Engineer: A histidine on one of the target's helices sits among side chains from all three loops of our nanobody. The target is a calcineurin-like phosphoesterase domain-containing protein, possibly just one domain of it.

The target sequence is: MKIQYASDLHLEFHENSRWLKDNPLAAAGDVLILAGDIGYLGDDNYGHHPFWDWCAESFRQTIVIPGNHELYKSFDINDLHEGWQQEIRPNVKACYNCVIQLAPNIDHIASTLWAKIHPWDEYQTERGVTDFHCIRNGQFRLSAQRFNQEHERCREFIERSVVESKARHIIVATHHVPSFELMSDEFKGSPINGAFTSELGDFIASSRIDYWIYGHSHRNINKTIGNTRCICNQLGYTFHGEQSSFRRDAIIEI

The starting nanobody is: EVQLVESGGGLVQPGGSLRLSCAASGFTISNYLMAWFRQAPGKEREFVAESFTPDFALYGASVVGRFTMSRDDSKNTVYLQMNSLRAEDTAVYYCAAGLVSYETVSYAYWGQGTLVTVSS

Modelled complex:
């Protein structure tokens, strides 16, 4: 099975939509996994983007994992429960904390993951990171504490699902970065890194996960942790020139 | 050309109310984090309020409970309703717009400001 992957397409921005129209993805896989930040789920025009028609015509199945940007248009984080799904096309769906059997021997574990903000950094992170200004938590704005609670729910779901899987092959995809080993040196020492990255390296190293697909960092760094290949294919913001390492045909073969 | 133009400032007595407006041109506010800041003479610029969607806003500690920010994306305008005004609220009030295309908050566009004077 050929599994194609990409993330951070950011089609909510005209510049990114134009770039992708001029530099389209190739239909290289049997299934497509999108590891978040494709567009705003709460925007009325989200489902009208022609990218989804292309996905439906090109792949047997497309799985979209919500990233943080998916929630930016008044989407309530409390609506994301374990097993949450939203249909975009009959064979294109967004999935949150789901196990999807891609084949009899392949389990895909889909979760946003979020990240873990240290208590000392909570105030600075809430003031400085866009998520805490744009994501709804009931009648209130998302807080660092609520963000961390959702991370713990996602982490527990992923760990349980990996342990309980009977499949020969396990593919995890998250939006947020699962280990600081995957962090670009240029971000080292930033007090807001806890909004982007958590540290699951020990779990990953002791697991039988084959691939961990991630996004969010806008820096394409591949690294093996234990026996798990941590991989990404992020477009990023084209108006900042972040697209140079993006591949239009990134696949894994299992 | 991007512009933010504040209006509605003036002289008001303590305990009074005032409503500020900020009209945007050259861009649409619907995808921007809109904010109000103020600067009193001899002091640093202070955060007052911000809003990304009509559903809610965030306020500075010194104004919470007294000020209400709203936005009308169809009119490309944001508002600041200031109630129970105090002498400490005397400042030039600035409208600002932040790009949510970044992962961190950055206010790229600023208005010229409107003066609010609270004096008996």
């Amino acid at each position: 099975m050929k599994i194609q992957y990409a993330s951070d397409l950011h089609l909510e921005f005209h510049e990114n939509s134009r770039w992708l129209k001029d530099n389209p993805l190739a239909a290289a896989g049997d299934v497509l996994i999108l590891a978040g930040d494709i567009g705003y789920l709460g925007d009325d025009n989200y489902g009208h983007h022609p990218f989804w028609d292309w996905c439906a015509e090109s792949f047997r199945q497309t799985i979209v994992i919500p990233g943080n940007h998916e929630l930016y248009k008044s989407f309530d984080i409390n609506d994301l429960h374990e097993g949450w799904q939203q249909e975009i096309r009959p064979n294109v769906k967004a999935c949150y904390n789901c196990v999807i059997q891609l084949a009899p021997n392949i389990d895909h574990i889909a979760s946003t993951l979020w990240a873990k903000i240290h208590p000392w950094d909570e105030y600075q992170t809430e003031r400085g990171v866009t998520d805490f200004h744009c994501i709804r938590n009931g009648q209130f704005r998302l807080s660092a504490q609520r963000f961390n609670q959702e991370h713990e729910r996602c982490r527990e779901f992923i760990e349980r699902s990996v342990v309980e899987s009977k499949a020969r092959h396990i593919i995890v995809a998250t939006h947020h970065v699962p280990s600081f080993e995957l962090m670009s040196d240029e971000f080292k020492g930033s007090p807001i890194n806890g909004a982007f990255t958590s540290e699951l390296g020990d779990f990953i190293a002791s697991s039988r996960i084959d691939y961990w697909i991630y996004g969010h960092s806008h820096r394409n760094i591949n690294k093996t942790i234990g026996n798990t290949r941590c991989i990404c294919n992020q477009l990023g913001y084209t108006f900042h020139g972040e697209q140079s390492s993006f591949r239009r045909d990134a696949i894994i073969e299992i | 050309e991007v512009q933010l133009v504040e209006s509605g400032g003036g002289l008001v007595q303590p305990g009074g109310s005032l409503r500020l407006s900020c009209a945007a041109s050259g861009f649409t506010i619907s995808n921007y984090l809109m904010a109000w800041f103020r600067q009193a003479p001899g002091k640093e610029r202070e955060f007052v309020a911000e809003s990304f969607t009509p559903d809610f806003a965030l306020y500075g500690a010194s104004v919470v409970g007294r000020f209400t920010m709203s936005r009308d994306d169809s009119k490309n305008t944001v508002y600041l309703q200031m109630n129970s005004l105090r002498a400490e609220d005397t400042a030039v009030y600035y409208c600002a717009a932040g790009l949510v295309s970044y992962e961190t908050v950055s206010y790229a566009y600023w208005g010229q400001g409107t003066l609010v004077t609270v004096s008996s």

How do the two meet?

Analyst: The structures and effects here are all predicted, with no binding measurements behind them. Numbering runs sequentially along each chain, not by an antibody scheme.

That histidine is the target's His133, touched by the binder's Leu33 in CDR1, Glu50 in CDR2 and Val105 in CDR3. CDR2 also reaches the target's Tyr72, Ser74, Arg136 and Arg141. CDR3 forms backbone hydrogen bonds with the target's Gly128 and Thr130 and lies against several aromatic residues.

Engineer: The first round is E103L, in CDR3. What happens?

Analyst: The modelled interaction gets stronger, and this becomes the running best. The binder's Glu103 rests against the target's Phe196 and hydrogen-bonds to Tyr237. Leucine gives up that bond but adds contact with Val129 and Ile192, while keeping Phe196 and the backbone bonds to Thr130. These greasy neighbours probably suit a hydrocarbon better than a carboxylate, which is costly to take out of water. Elsewhere, the binder's Asp55 gains a salt bridge to the target's Arg136, and its Ser101 a backbone bond to His240.

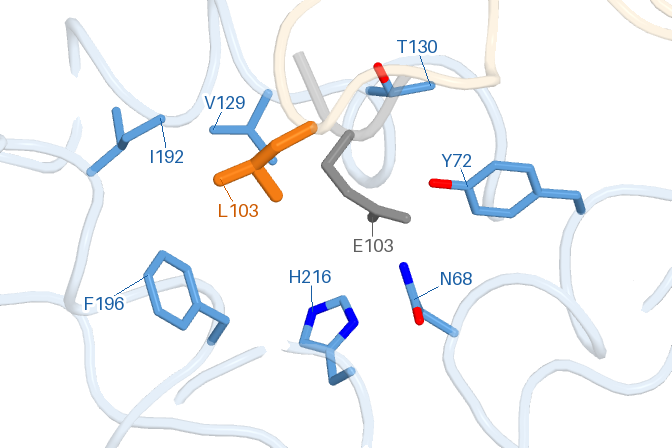
E103L, with the old side chain gray, the new one orange and target residues blue, including Val129, Thr130, Ile192 and Phe196. Throughout, dashed lines are the polar contacts of just the one model drawn; the discussion ignores those that don't recur across predictions.

Engineer: What about Y102D, next door?

Analyst: By the model, that design is less likely to bind, so Tyr102 stays. The tyrosine lies against the target's His240. Aspartate keeps the backbone bond to Thr130 but loses the histidine contact, and the binder's Ser101 loses its bond to His240 too. A short, charged side chain seems a poor substitute for a broad ring here.

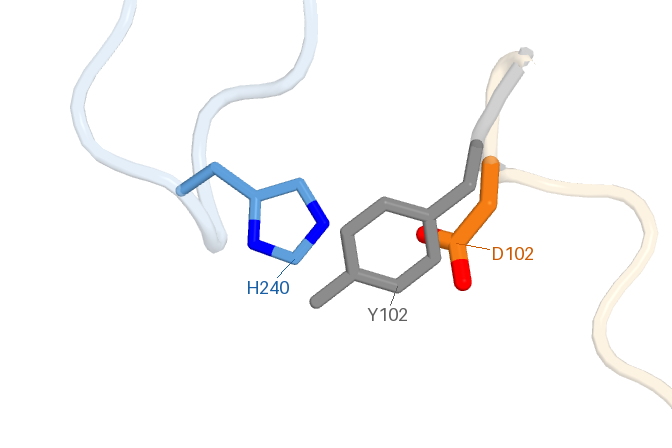
Y102D beside the target's His240.

Engineer: And L103W?

Analyst: It weakens the modelled interaction, and leucine is kept. Tryptophan retains the target's Thr130 and Phe196 and reaches Phe187, but leaves Val129 and Ile192. The nanobody also shifts, gaining contacts with the target's Arg136 and Arg141 while its Ser30 and Phe52 come away from Lys73. The indole is plausibly too bulky to sit there without disturbing the other loops.

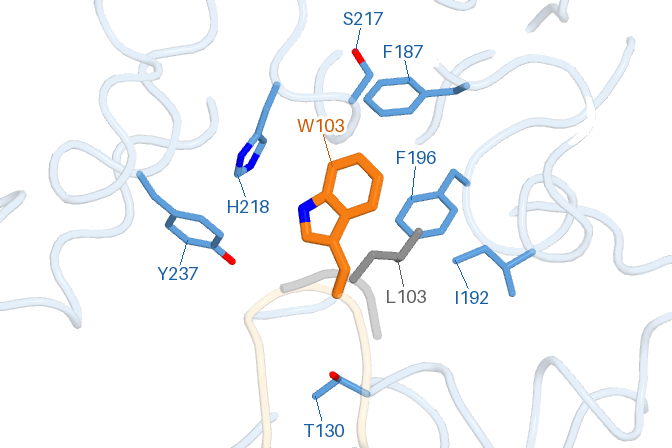
L103W among the target's Thr130, Phe187, Ile192, Phe196 and Tyr237.

Engineer: In CDR2, how does F52Q fare?

Analyst: The design becomes far less likely to bind, by the model, and the mutation is dropped. The binder's Phe52 nestles among the target's Tyr40, Tyr72, Lys73 and Cys134. Glutamine only grazes His133 and Cys134, and the nanobody settles into a different position. A flexible polar amide probably cannot replace the flat, nonpolar surface that brings those target residues into one patch.

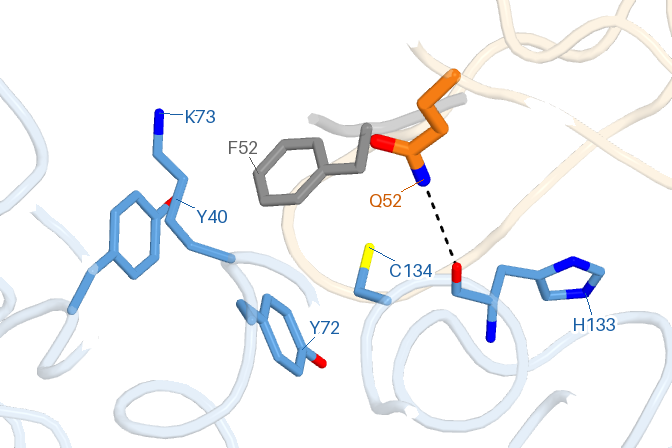
F52Q with the target's Tyr40, Tyr72, Lys73, His133 and Cys134.

Engineer: What does T53S do?

Analyst: The modelled interaction strengthens, so Ser53 joins Leu103 in the running best. In the preceding design, the binder's Thr53 leans on the target's Lys73, whereas serine merely brushes Ser74. The contacts don't explain the gain. Removing a methyl group might relieve crowding or let the loop relax, but that is conjecture.

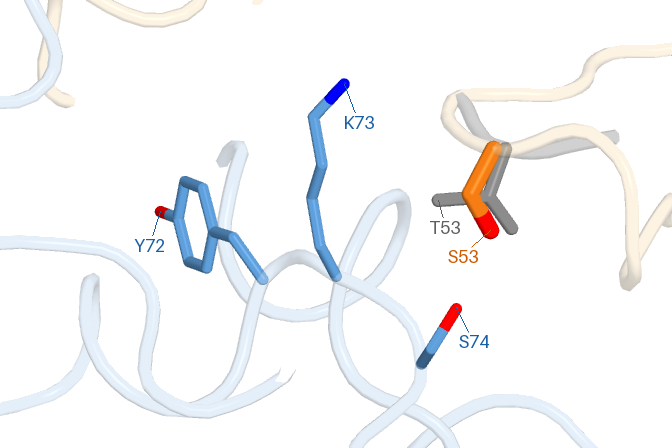
T53S near the target's Tyr72, Lys73 and Ser74.

Engineer: This round has D55G, in the same loop.

Analyst: That makes the modelled interaction much weaker, and Asp55 remains. Its carboxylate hydrogen-bonds to the target's Ser74 and forms the salt bridge with Arg136. Glycine makes no lasting contact. The binder's Ser53 picks up a hydrogen bond to Ser74, which evidently doesn't compensate. Losing the charge pair is a likely cause, though glycine may also loosen the loop.

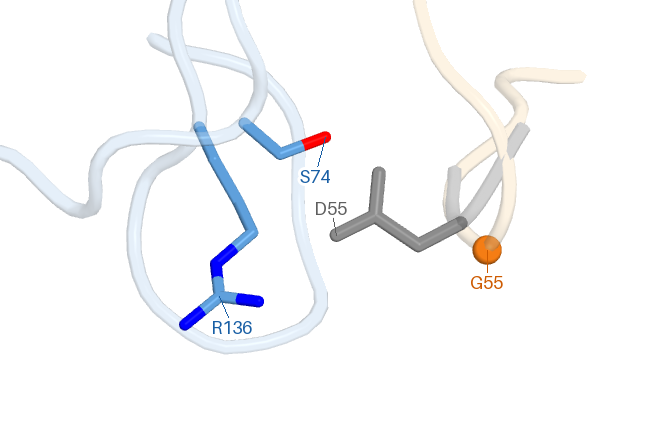
D55G with the target's Ser74 and Arg136.

Engineer: What follows from S53L?

Analyst: Binding is far less likely, by the model, so serine is retained. Where Ser53 lightly touches the target's Ser74, there are no new contacts to compare, because the leucine variant cannot be placed reliably on the target. With serine ahead of threonine and leucine well behind, I infer that this position has little room.

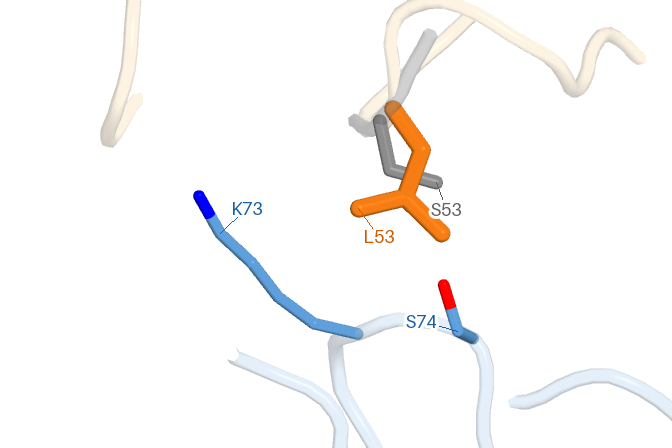
S53L near the target's Lys73 and Ser74.

Engineer: Back in CDR3, what about Y102P?

Analyst: The modelled interaction weakens sharply, and the running best is unchanged. Proline touches the target's Phe13, Tyr237 and Phe239 and makes a backbone bond to His69, but tyrosine's contacts with Thr130 and His240 are gone. The whole binder moves, costing its Ser30 and Asn31 their hydrogen bonds to the target's Lys73, Glu12 and Tyr40. Proline has no backbone NH and restricts the chain, so it probably reshapes the loop. New local contacts can come at the expense of the wider interface.

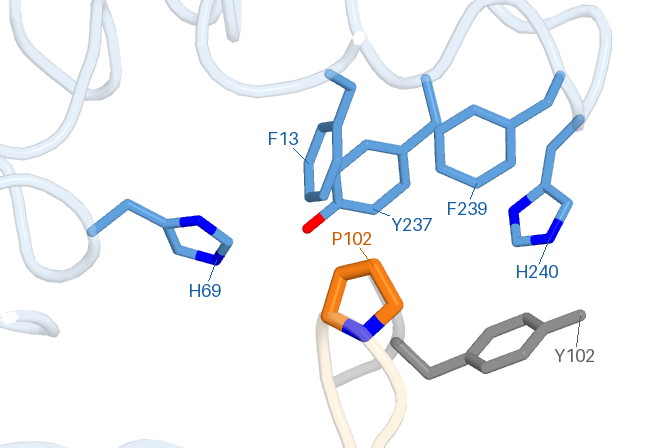
Y102P with the target's Phe13, His69, Tyr237, Phe239 and His240.

Engineer: How does L58Y, in CDR2, compare?

Analyst: This one is more likely to bind, by the model, and Tyr58 is carried forward. Both leucine and tyrosine lie against the target's Arg141. Alongside the change, the binder's Glu50 gains a salt bridge to that arginine, and its Val105 gains contact with Thr130. An aromatic ring can pair well with arginine's flat, charged end, although these contacts alone don't establish the cause.

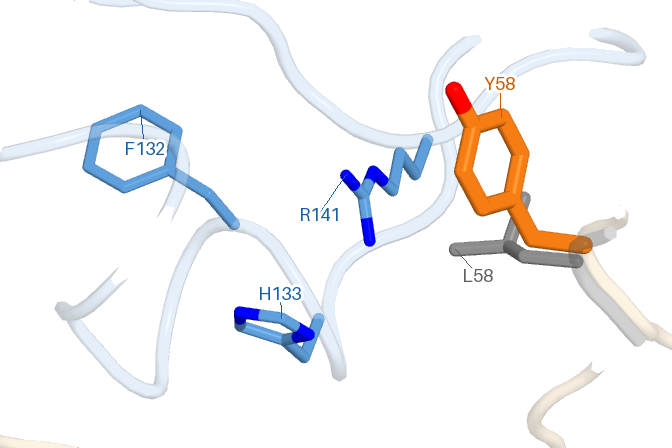
L58Y with the target's Phe132, His133 and Arg141.

Engineer: And P54D?

Analyst: The modelled interaction is about the same, so Pro54 stays. Neither proline nor aspartate holds a steady contact with the target. The position presumably faces solvent, and the loop appears to tolerate either residue.

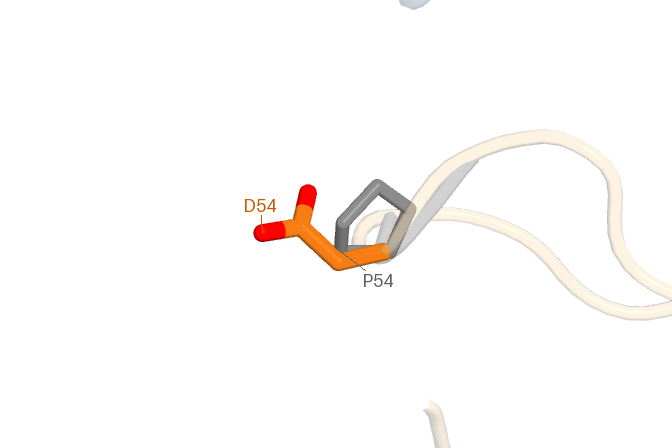
P54D, with no target residue close enough to be drawn.

Engineer: What does the model make of Y58F?

Analyst: The design is about as likely to bind as the running best, which keeps its tyrosine. Phenylalanine preserves the contact with the target's Arg141 and also touches Phe140. The tyrosine hydroxyl therefore seems dispensable, and the added contact brings no clear benefit.

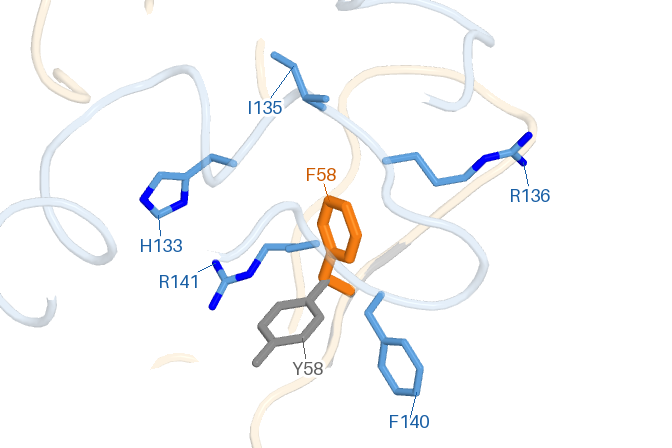
Y58F near the target's His133, Arg136, Phe140 and Arg141.

Engineer: The next round is V105L, in CDR3.

Analyst: There is no real change in the modelled interaction, and valine is kept. Like valine, leucine sits against the target's Thr130 and His133 and bonds backbone to backbone with Gly128. It loses a backbone bond to Thr130, while the binder's Val100 and Thr104 lose contact with Thr130 and Gly128, respectively. Either aliphatic residue seems able to cover this spot.

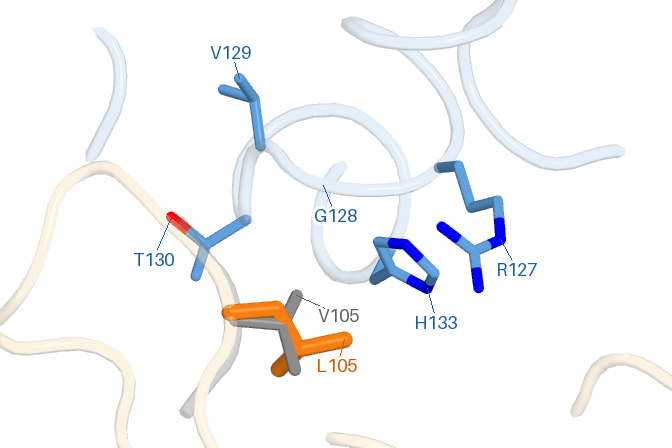
V105L with the target's Gly128, Val129, Thr130 and His133.

Engineer: In CDR1, what happens with L33Y?

Analyst: By the model, it is much less likely to bind, so Leu33 remains. Leucine rests on the target's His133, whereas tyrosine contacts Thr130 instead. The binder's Val105 loses its side-chain contact with Thr130, and its Thr104 comes off Gly128. Meanwhile the target's Lys73 gains a salt bridge with the binder's Asp73 but also comes near the binder's like-charged Arg71. The larger ring probably crowds the space where CDR3 meets the target.

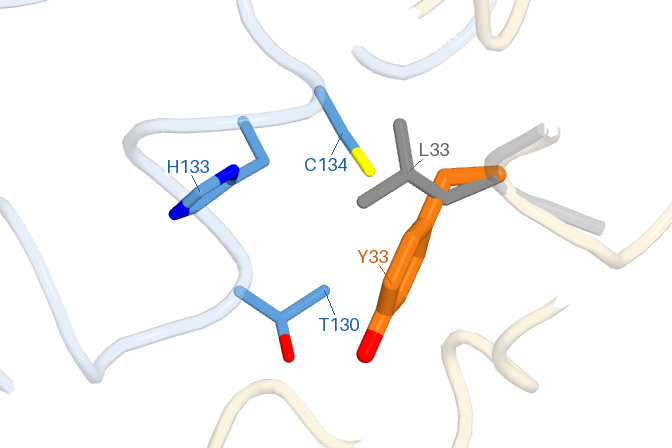
L33Y with the target's Thr130, His133 and Cys134.

Engineer: What about Y58Q?

Analyst: The modelled interaction holds roughly level, and Tyr58 stays. Glutamine still lies against the target's Arg141, though the binder's Glu50 loses its salt bridge there. So neither an aromatic ring nor that bridge looks necessary to explain the gain over leucine. Tyrosine, phenylalanine and glutamine all end in flat groups that might sit well against arginine, but the contacts leave this unresolved.

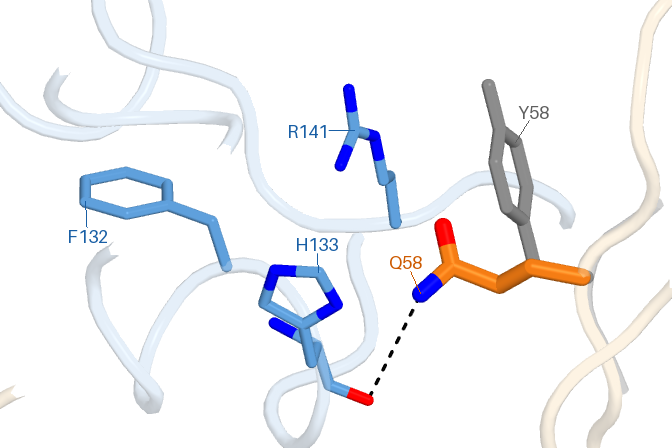
Y58Q with the target's Phe132, His133 and Arg141.

Engineer: And S101V, in CDR3?

Analyst: It gives a weaker modelled interaction and isn't adopted. The binder's Ser101 touches the target's Phe13, Tyr237 and Phe239, with a backbone bond to His240. Valine keeps Tyr237 and Phe239 but loses Phe13, and its backbone bonds to Thr130 instead. The binder's Tyr102 then loses both Thr130 and His240, and Leu103 loses its backbone-to-backbone bond with Thr130. Despite the aromatic surroundings, a branched hydrophobic residue seems to push the loop out of alignment.

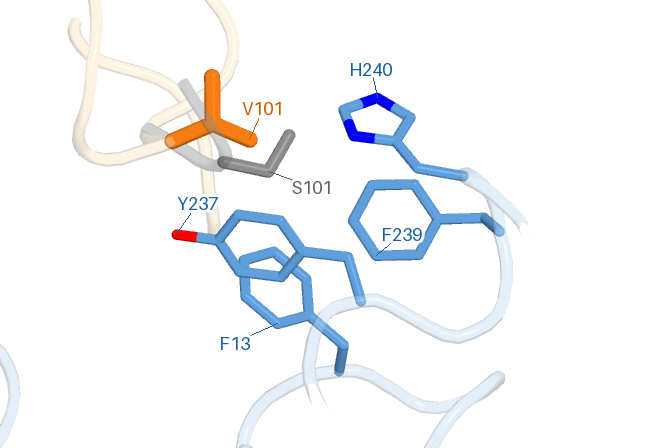
S101V among the target's Phe13, Tyr237, Phe239 and His240.

Engineer: Which design comes out best overall?

Analyst: The one carrying E103L, T53S and L58Y. By the model, it is far more likely to bind than the starting nanobody, and its interface is predicted with confidence.

Its sequence is: EVQLVESGGGLVQPGGSLRLSCAASGFTISNYLMAWFRQAPGKEREFVAESFSPDFAYYGASVVGRFTMSRDDSKNTVYLQMNSLRAEDTAVYYCAAGLVSYLTVSYAYWGQGTLVTVSS

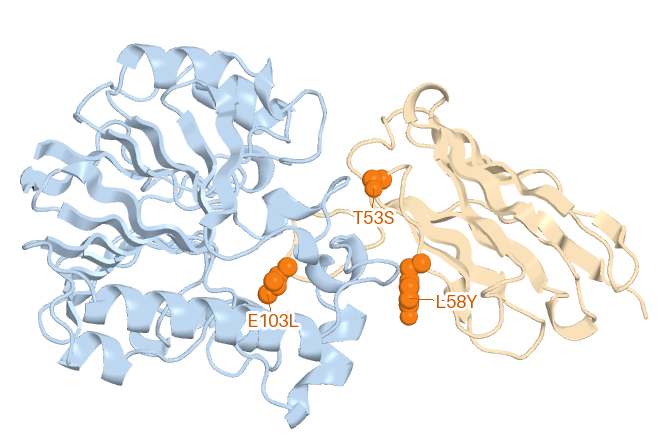
The final complex, with the target pale blue, the binder pale orange and the side chains that differ from the start as orange spheres.

Engineer: So what does this target want from a binder?

Analyst: The predictions favor a CDR3 whose backbone bonds to the target's Gly128 and Thr130. Within it, they favor a small serine at binder position 101, tyrosine at 102 against the target's His240, and a medium-sized hydrophobic residue at 103 against Ile192 and Phe196. Valine or leucine serves at 105.

In the other loops, they favor the binder's Leu33 against the target's His133, Phe52 in the patch around Tyr72, a small residue at 53, and Asp55 to pair with Ser74 and Arg136. Binder position 58 accepts tyrosine, phenylalanine or glutamine beside the target's Arg141, and 54 takes proline or aspartate.

They disfavor extra bulk at binder positions 33, 53, 101 and 103, acidic side chains at 102 and 103, proline at 102, and removing either the ring at 52 or the carboxylate at 55.